# A minibinder for ribonuclease P protein component

Target, ribonuclease P protein component: MRHLWVQGRRLRKRADFQILLSEGKSWANRLLVLRARPNGMSTSRVGFSISKRVGNSVIRNRVKRRLREVVRQADLQNGWDLVFVARGPAAQADFQQAQGAAYELLRRARVLCDDRKESE

Starting binder: MSEEEQEELNERVERTAKRLKREIERELGEEVEVDLEVEPGKEPKTYKIIIIYTGDPDDEDDWKQFLQIMAYVGEEIQKVIDEQ

This is the structural model for those sequences.
Amino acid sequence: MRHLWVQGRRLRKRADFQILLSEGKSWANRLLVLRARPNGMSTSRVGFSISKRVGNSVIRNRVKRRLREVVRQADLQNGWDLVFVARGPAAQADFQQAQGAAYELLRRARVLCDDRKESE
Amino acid sequence: MSEEEQEELNERVERTAKRLKREIERELGEEVEVDLEVEPGKEPKTYKIIIIYTGDPDDEDDWKQFLQIMAYVGEEIQKVIDEQ
Repeated sequence: MRHLWVQGRRLRKRADFQILLSEGKSWANRLLVLRARPNGMSTSRVGFSISKRVGNSVIRNRVKRRLREVVRQADLQNGWDLVFVARGPAAQADFQQAQGAAYELLRRARVLCDDRKESE
Repeated sequence: MSEEEQEELNERVERTAKRLKREIERELGEEVEVDLEVEPGKEPKTYKIIIIYTGDPDDEDDWKQFLQIMAYVGEEIQKVIDEQ
């Protein structure tokens, strides 16, 4: 099905879609890739993409739960779009490894509230 | 805004998120999953939206779908926030 949208809605412009793909900054480590950009809203959006290459549905659900909990615990600044892509080695990561990998990228992107306190 | 007004907004945002998840799931079928949660932020009228998508980031159509879902969810929840 080539259906473009839930309820038939579309991204406003192709340029907006390309900007999200190409102009956000990105950082990577062994487990994850993070892309981040400010979004101009009062709310932050954190997306995770966990491909079938990470593993079967059981493995992907485990990775999903760990990354969700990592982000739930993270004290993120408002107004950011954050996209994580899980790489293959994430399948083998326990919670501490996933948290460490995610926090490394979040800190490099300077989207944690603690980053603001450090600069004081 | 009062704590009661903030709590009412939290409930409306949560209901909206649940509705959006159901709408998106109908569009995706069963091969690709989406999960959607909203956490209230520390400041009034702020939220953290968590979107999990199991499509292939190397597939161009899946990647476009993921970004469209993120944009759609964010816009719809922001509309609810802005109505207060």

All structures and outcomes here are computed predictions, and real binding may differ.

## The strands and helix 2

Step 1, Y47→Q + T54→Q, scored below the starting design, which remained the baseline. Both positions lay on binder strand 2. Q47 kept the backbone hydrogen bonds to target T43 and S44 but lost tyrosine's packing on T43. Q54 made hydrogen bonds to target R60 and N61, which threonine had lacked. These may not have made up for the missing ring, though neither mutation was tested alone.

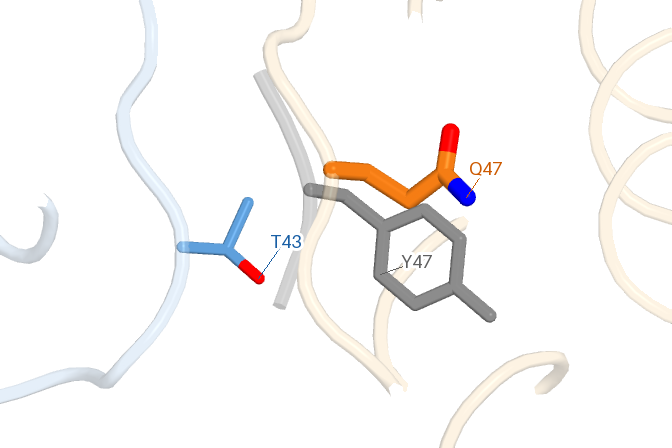
Y47→Q beside target T43, with the old side chain gray, the new one orange and target residues blue. Each close-up shows one of several predicted models, with close polar atoms joined by dashes; only those that persist from model to model count as bonds in the text.

With E37→D + Q68→N, step 2 improved predicted binding and became the baseline. On binder strand 1, E37 had only grazed target R68 and R72, whereas the shorter D37 formed salt bridges with both. On helix 2, position 68 exchanged packing on target L11 for packing on W5 and a hydrogen bond to Q18. Binder K64 and L67 also settled against that glutamine. Either shortened side chain might have supplied the gain.

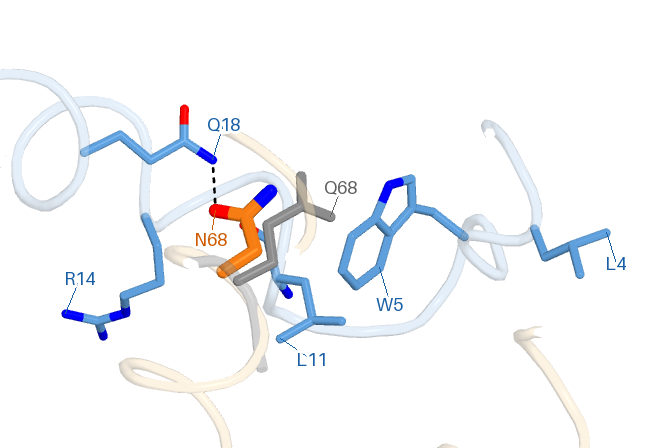
Q68→N among target W5, L11, R14 and Q18.

Step 3 tried L67→Y + A71→F on helix 2 and was inferior by the score, so it was dropped. Y67 kept leucine's contacts with target F17 and L21, lost Q18, and reached L20 and V83. F71 packed on target L11, leaving alanine's place against R14 and F17. Two new rings may have been too bulky for this face of the helix.

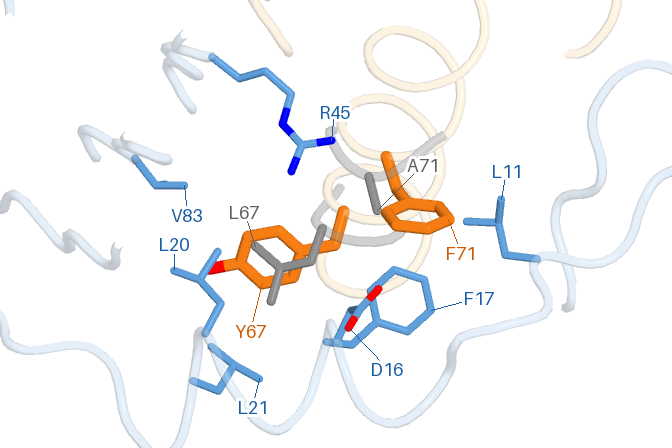
L67→Y + A71→F near target L11, F17, L20, L21 and V83.

## The loops and nearby positions

Step 4, E31→F + Y47→M, was far less likely to bind, by the model, and was discarded. Binder loop residue E31 had scarcely met target K52, while Y47 had made backbone bonds to T43 and S44. The variant could not be placed reliably on the target, so no new contacts were available to explain the drop.

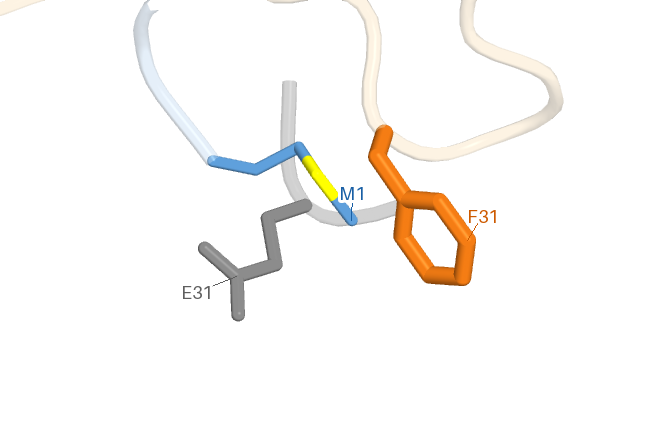
E31→F near target M1, with the variant superimposed on the baseline's pose.

In step 5, K42→N + D62→W sharply reduced predicted binding and was not kept. Loop residue 42 traded its salt bridge with target D75 for hydrogen bonds to D75 and the L76 backbone. On helix 2, W62 packed on target S49, where aspartate had only brushed R2. Elsewhere, binder Y53 lost its backbone bond to target I50, and binder D56 its salt bridge with target R53. The large indole may have disturbed this end of the strand pairing, or the lost charge at 42 may have mattered.

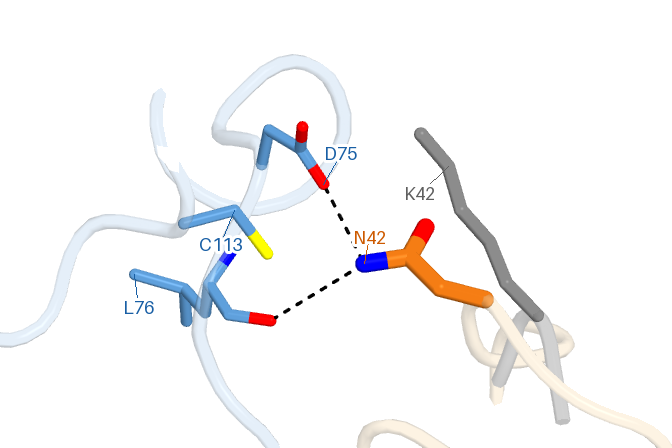
K42→N beside target D75 and L76.

D56→T + D59→N, step 6, scored far below the baseline and was also set aside. T56 lost the salt bridge to target R53, and neighbouring binder P57 came off target V85. Position 59 had no lasting target contact in either form. Removing two negative charges from this loop plausibly weakened its attraction to a very basic target, although a change in loop shape was also possible.

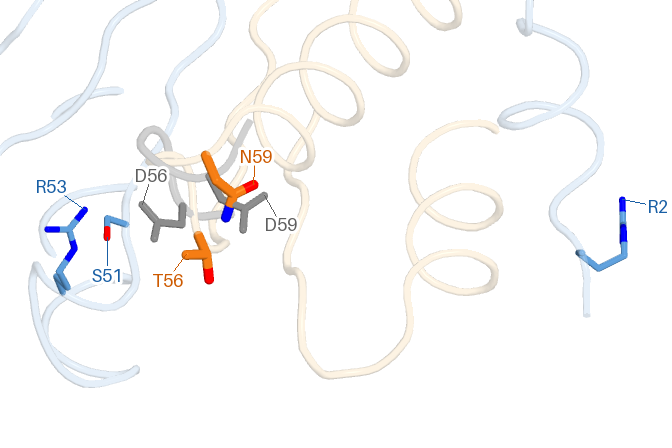
D56→T + D59→N near target R2, S51 and R53.

Step 7, P57→N + Q78→E, left predicted binding essentially unchanged, and the baseline stayed. In the loop, proline's packing on target R53 and V85 gave way to a hydrogen bond with S49. On helix 2, E78 packed on target M41 and bonded to S42, both only lightly touched before. Gains and losses may have cancelled.

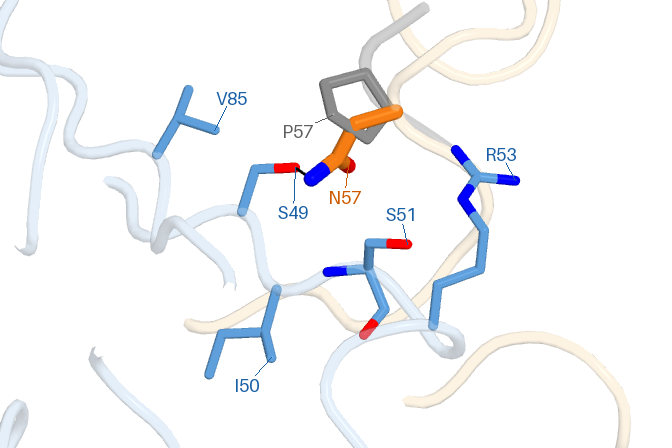
P57→N among target S49, S51, R53 and V85.

The mutations of step 8, T46→I + E76→D, were together predicted to be harmful and were not retained. Loop residue I46 still packed on target S42 but lost N78, perhaps because a polar surface suited threonine better. Helix residue 76 made no steady target contact either way, but aspartate favors helices less than glutamate does. Along that helix, binder I69 lost target W5 and binder E75 lost its salt bridge with target R14.

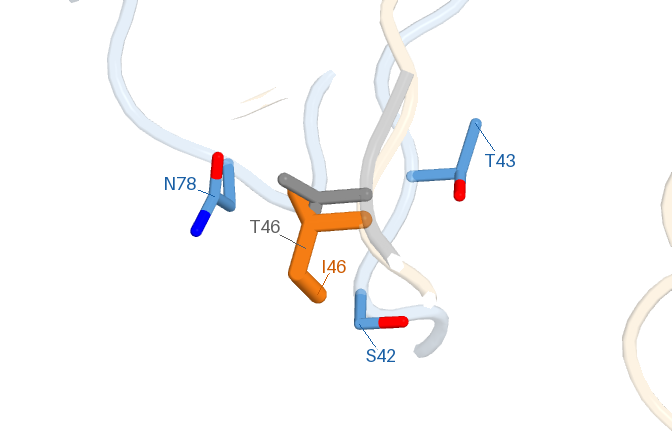
T46→I beside target S42, T43 and N78.

## The strands and the target's basic helix

Step 9, D37→E + I51→A, was less likely to bind, by the model, and was rejected. Restoring glutamate on strand 1 kept the salt bridge to target R68 but lost the one to R72. On strand 2, A51 preserved the backbone bonds to target V46 and F48. Alanine is smaller and a poorer strand former than isoleucine, so it may have supported the pairing strand less well.

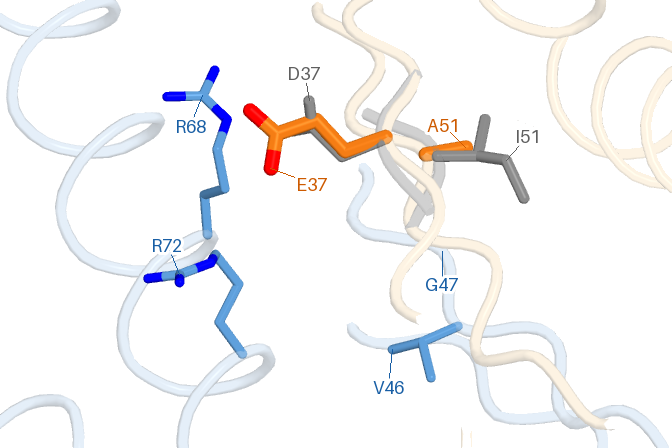
I51→A + D37→E with target V46, G47, R68 and R72.

For step 10, D37→G + D61→E scored about level with the baseline, which was kept. Glycine gave up both salt bridges to target R68 and R72, and helix residue 61 had no steady target contact before or after. This suggested that the bridges were dispensable, pointing tentatively to N68 in step 2 and A51 in step 9 as the more influential mutations.

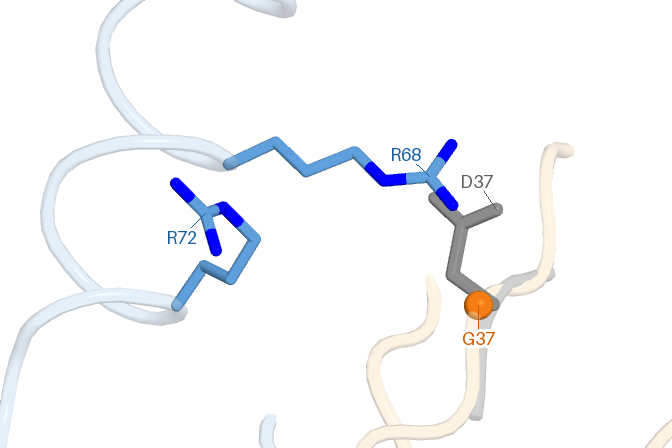
D37→G opposite target R68 and R72.

Step 11 combined E23→D + K48→E and was predicted to be harmless, without displacing the baseline. On strand 2, K48 had bonded to the backbone of target V71, R72 and A74 and packed on V71 and L76; glutamate made only glancing contact. Position 23, on helix 1, held no steady contact in either form. Lysine's network apparently contributed less than its appearance suggested.

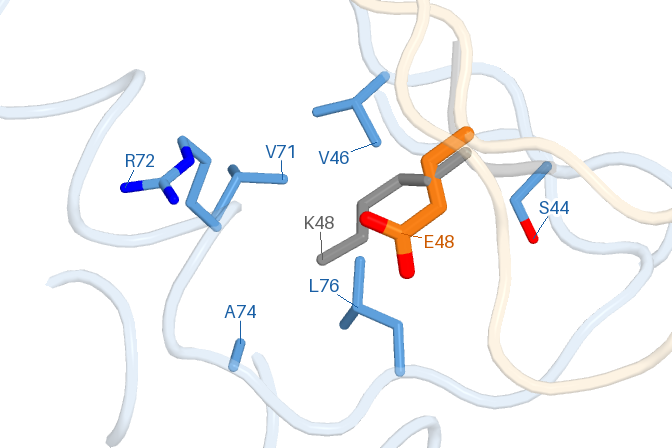
K48→E near target V71, R72, A74 and L76.

I52→L + T54→V in step 12 was superior by the score and became the new baseline. On strand 2, L52 kept isoleucine's packing on target F48 and K64 and exchanged I50 for R68. V54 packed on target K52, R60 and K64, where threonine had made little contact. Binder G55 gained a backbone bond to target I50, and binder E33 gained salt bridges to target R60 and K64. Lysine and arginine have long nonpolar stems, which may have suited valine better than threonine or the glutamine of step 1, though L52 could share the credit.

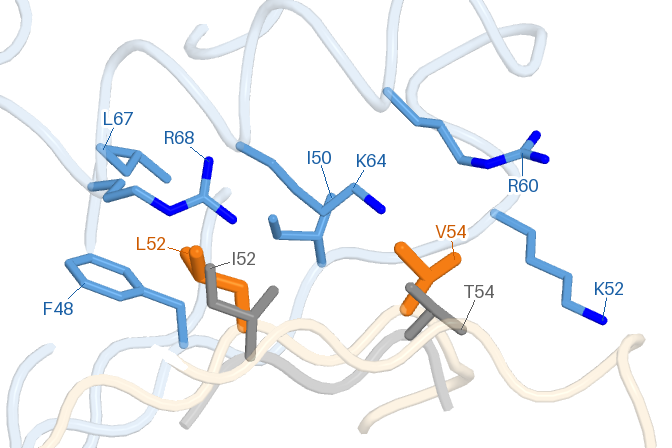
I52→L + T54→V against target F48, K52, R60, K64 and R68.

## The helices and outer strand contacts

Predicted binding was about the same after step 13, N68→K + E75→L, and neither helix 2 mutation was adopted. N68, which now packed on target R14, became a lysine that just grazed W5. L75 packed on target L11 and R12, where glutamate had only skimmed K13. The new packing may have offset the contact lost at 68.

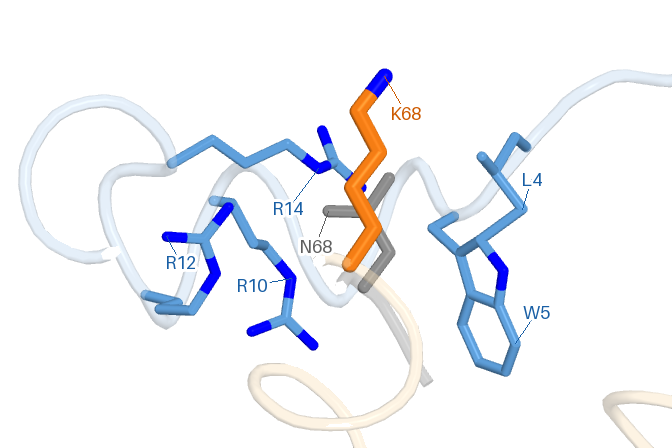
N68→K near target W5, R10, R12 and R14.

Step 14, E33→D + K48→Q, scored on a par with the baseline and was not carried forward. On strand 1, D33 kept the salt bridge to target K64 but no longer reached R60. Q48 packed on target L76 and lost lysine's bonds to the target backbone, again suggesting that those were optional.

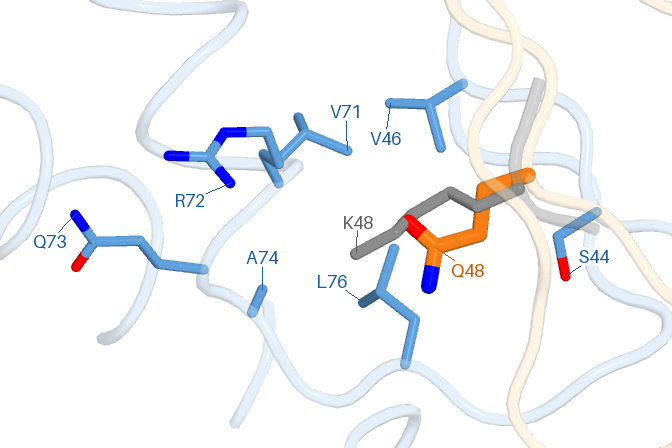
K48→Q near target V71, R72, A74 and L76.

In step 15, E27→I + M70→I was neither superior nor inferior by the score, so the baseline held. Helix 1 residue 27 shifted from target M1 to L4. On helix 2, I70 kept methionine's contact with target R45 but swapped G47 and V83 for F17, apparently a comparable nonpolar fit.

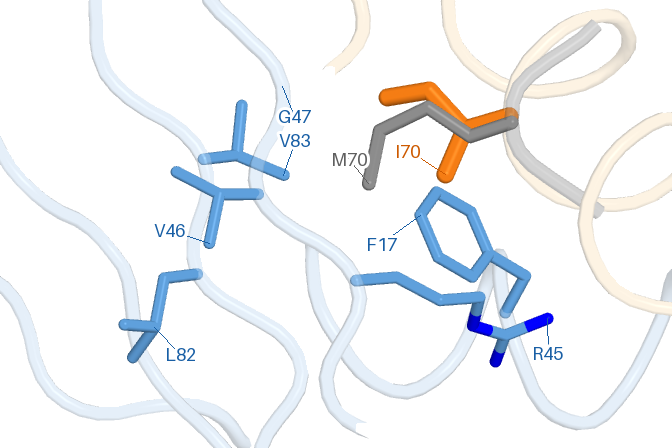
M70→I among target F17, R45, G47 and V83.

Step 16, R26→E + M70→F, was about as likely to bind as the baseline, by the model, and did not replace it. Helix 1 residue 26 had no steady target contact with either charge. F70 retained methionine's contacts and added target F17, V46 and D81. The site seemed to have room for a ring without rewarding it.

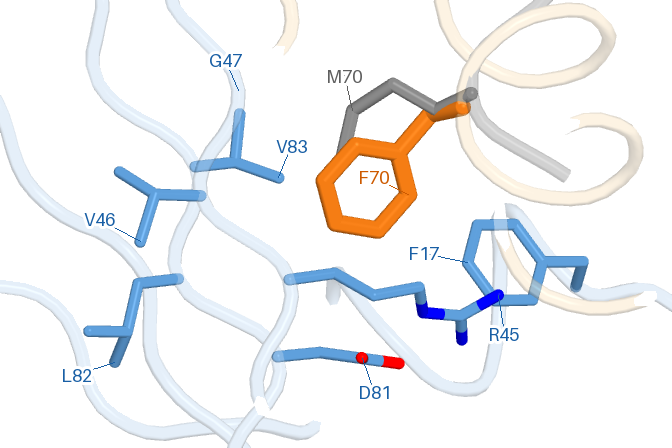
M70→F among target F17, R45, V46, G47, D81 and V83.

## What the predictions favor

The best design came from step 12 and carried E37→D + I52→L + T54→V + Q68→N. It scored far above the start, and its interface was predicted with confidence.

Final binder: MSEEEQEELNERVERTAKRLKREIERELGEEVEVDLDVEPGKEPKTYKIIILYVGDPDDEDDWKQFLNIMAYVGEEIQKVIDEQ

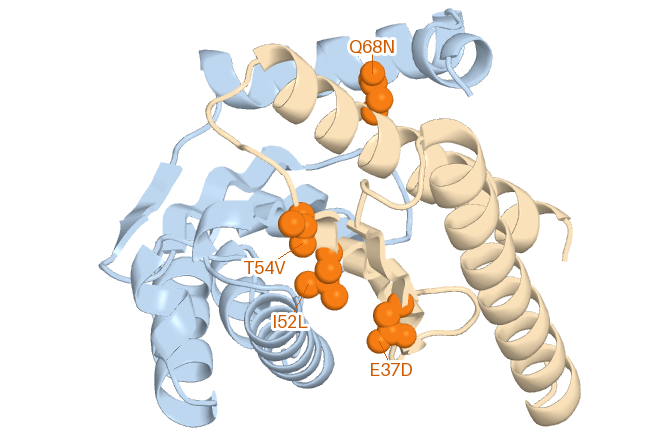
The final complex, with the target pale blue, the binder pale orange and the side chains that differ from the start as orange spheres.

The predictions favor a binder strand, Y47 to G55, paired backbone to backbone with target S44 to K52. Along it, they favor nonpolar L52 and V54 against target F48 and the stems of its basic residues. Tyrosine at 47 and isoleucine at 51 are worth keeping, as every pair of mutations that replaced either scored lower.

On helix 2, nonpolar W63, F66, L67 and M70 cover target F17, L21, G47, V83 and V85, although these were not tested singly. Position 70 accepts several hydrophobic shapes, and asparagine is a reasonable choice at 68. Around the edges, binder E33 and D35 meet target R60, K64 and R68 with opposite charges, while positions 37 and 48 appear tolerant.

The combinations to avoid, by the model, are rings at both 67 and 71, neutralizing both D56 and D59, and the pairs K42→N + D62→W, E31→F + Y47→M and T46→I + E76→D.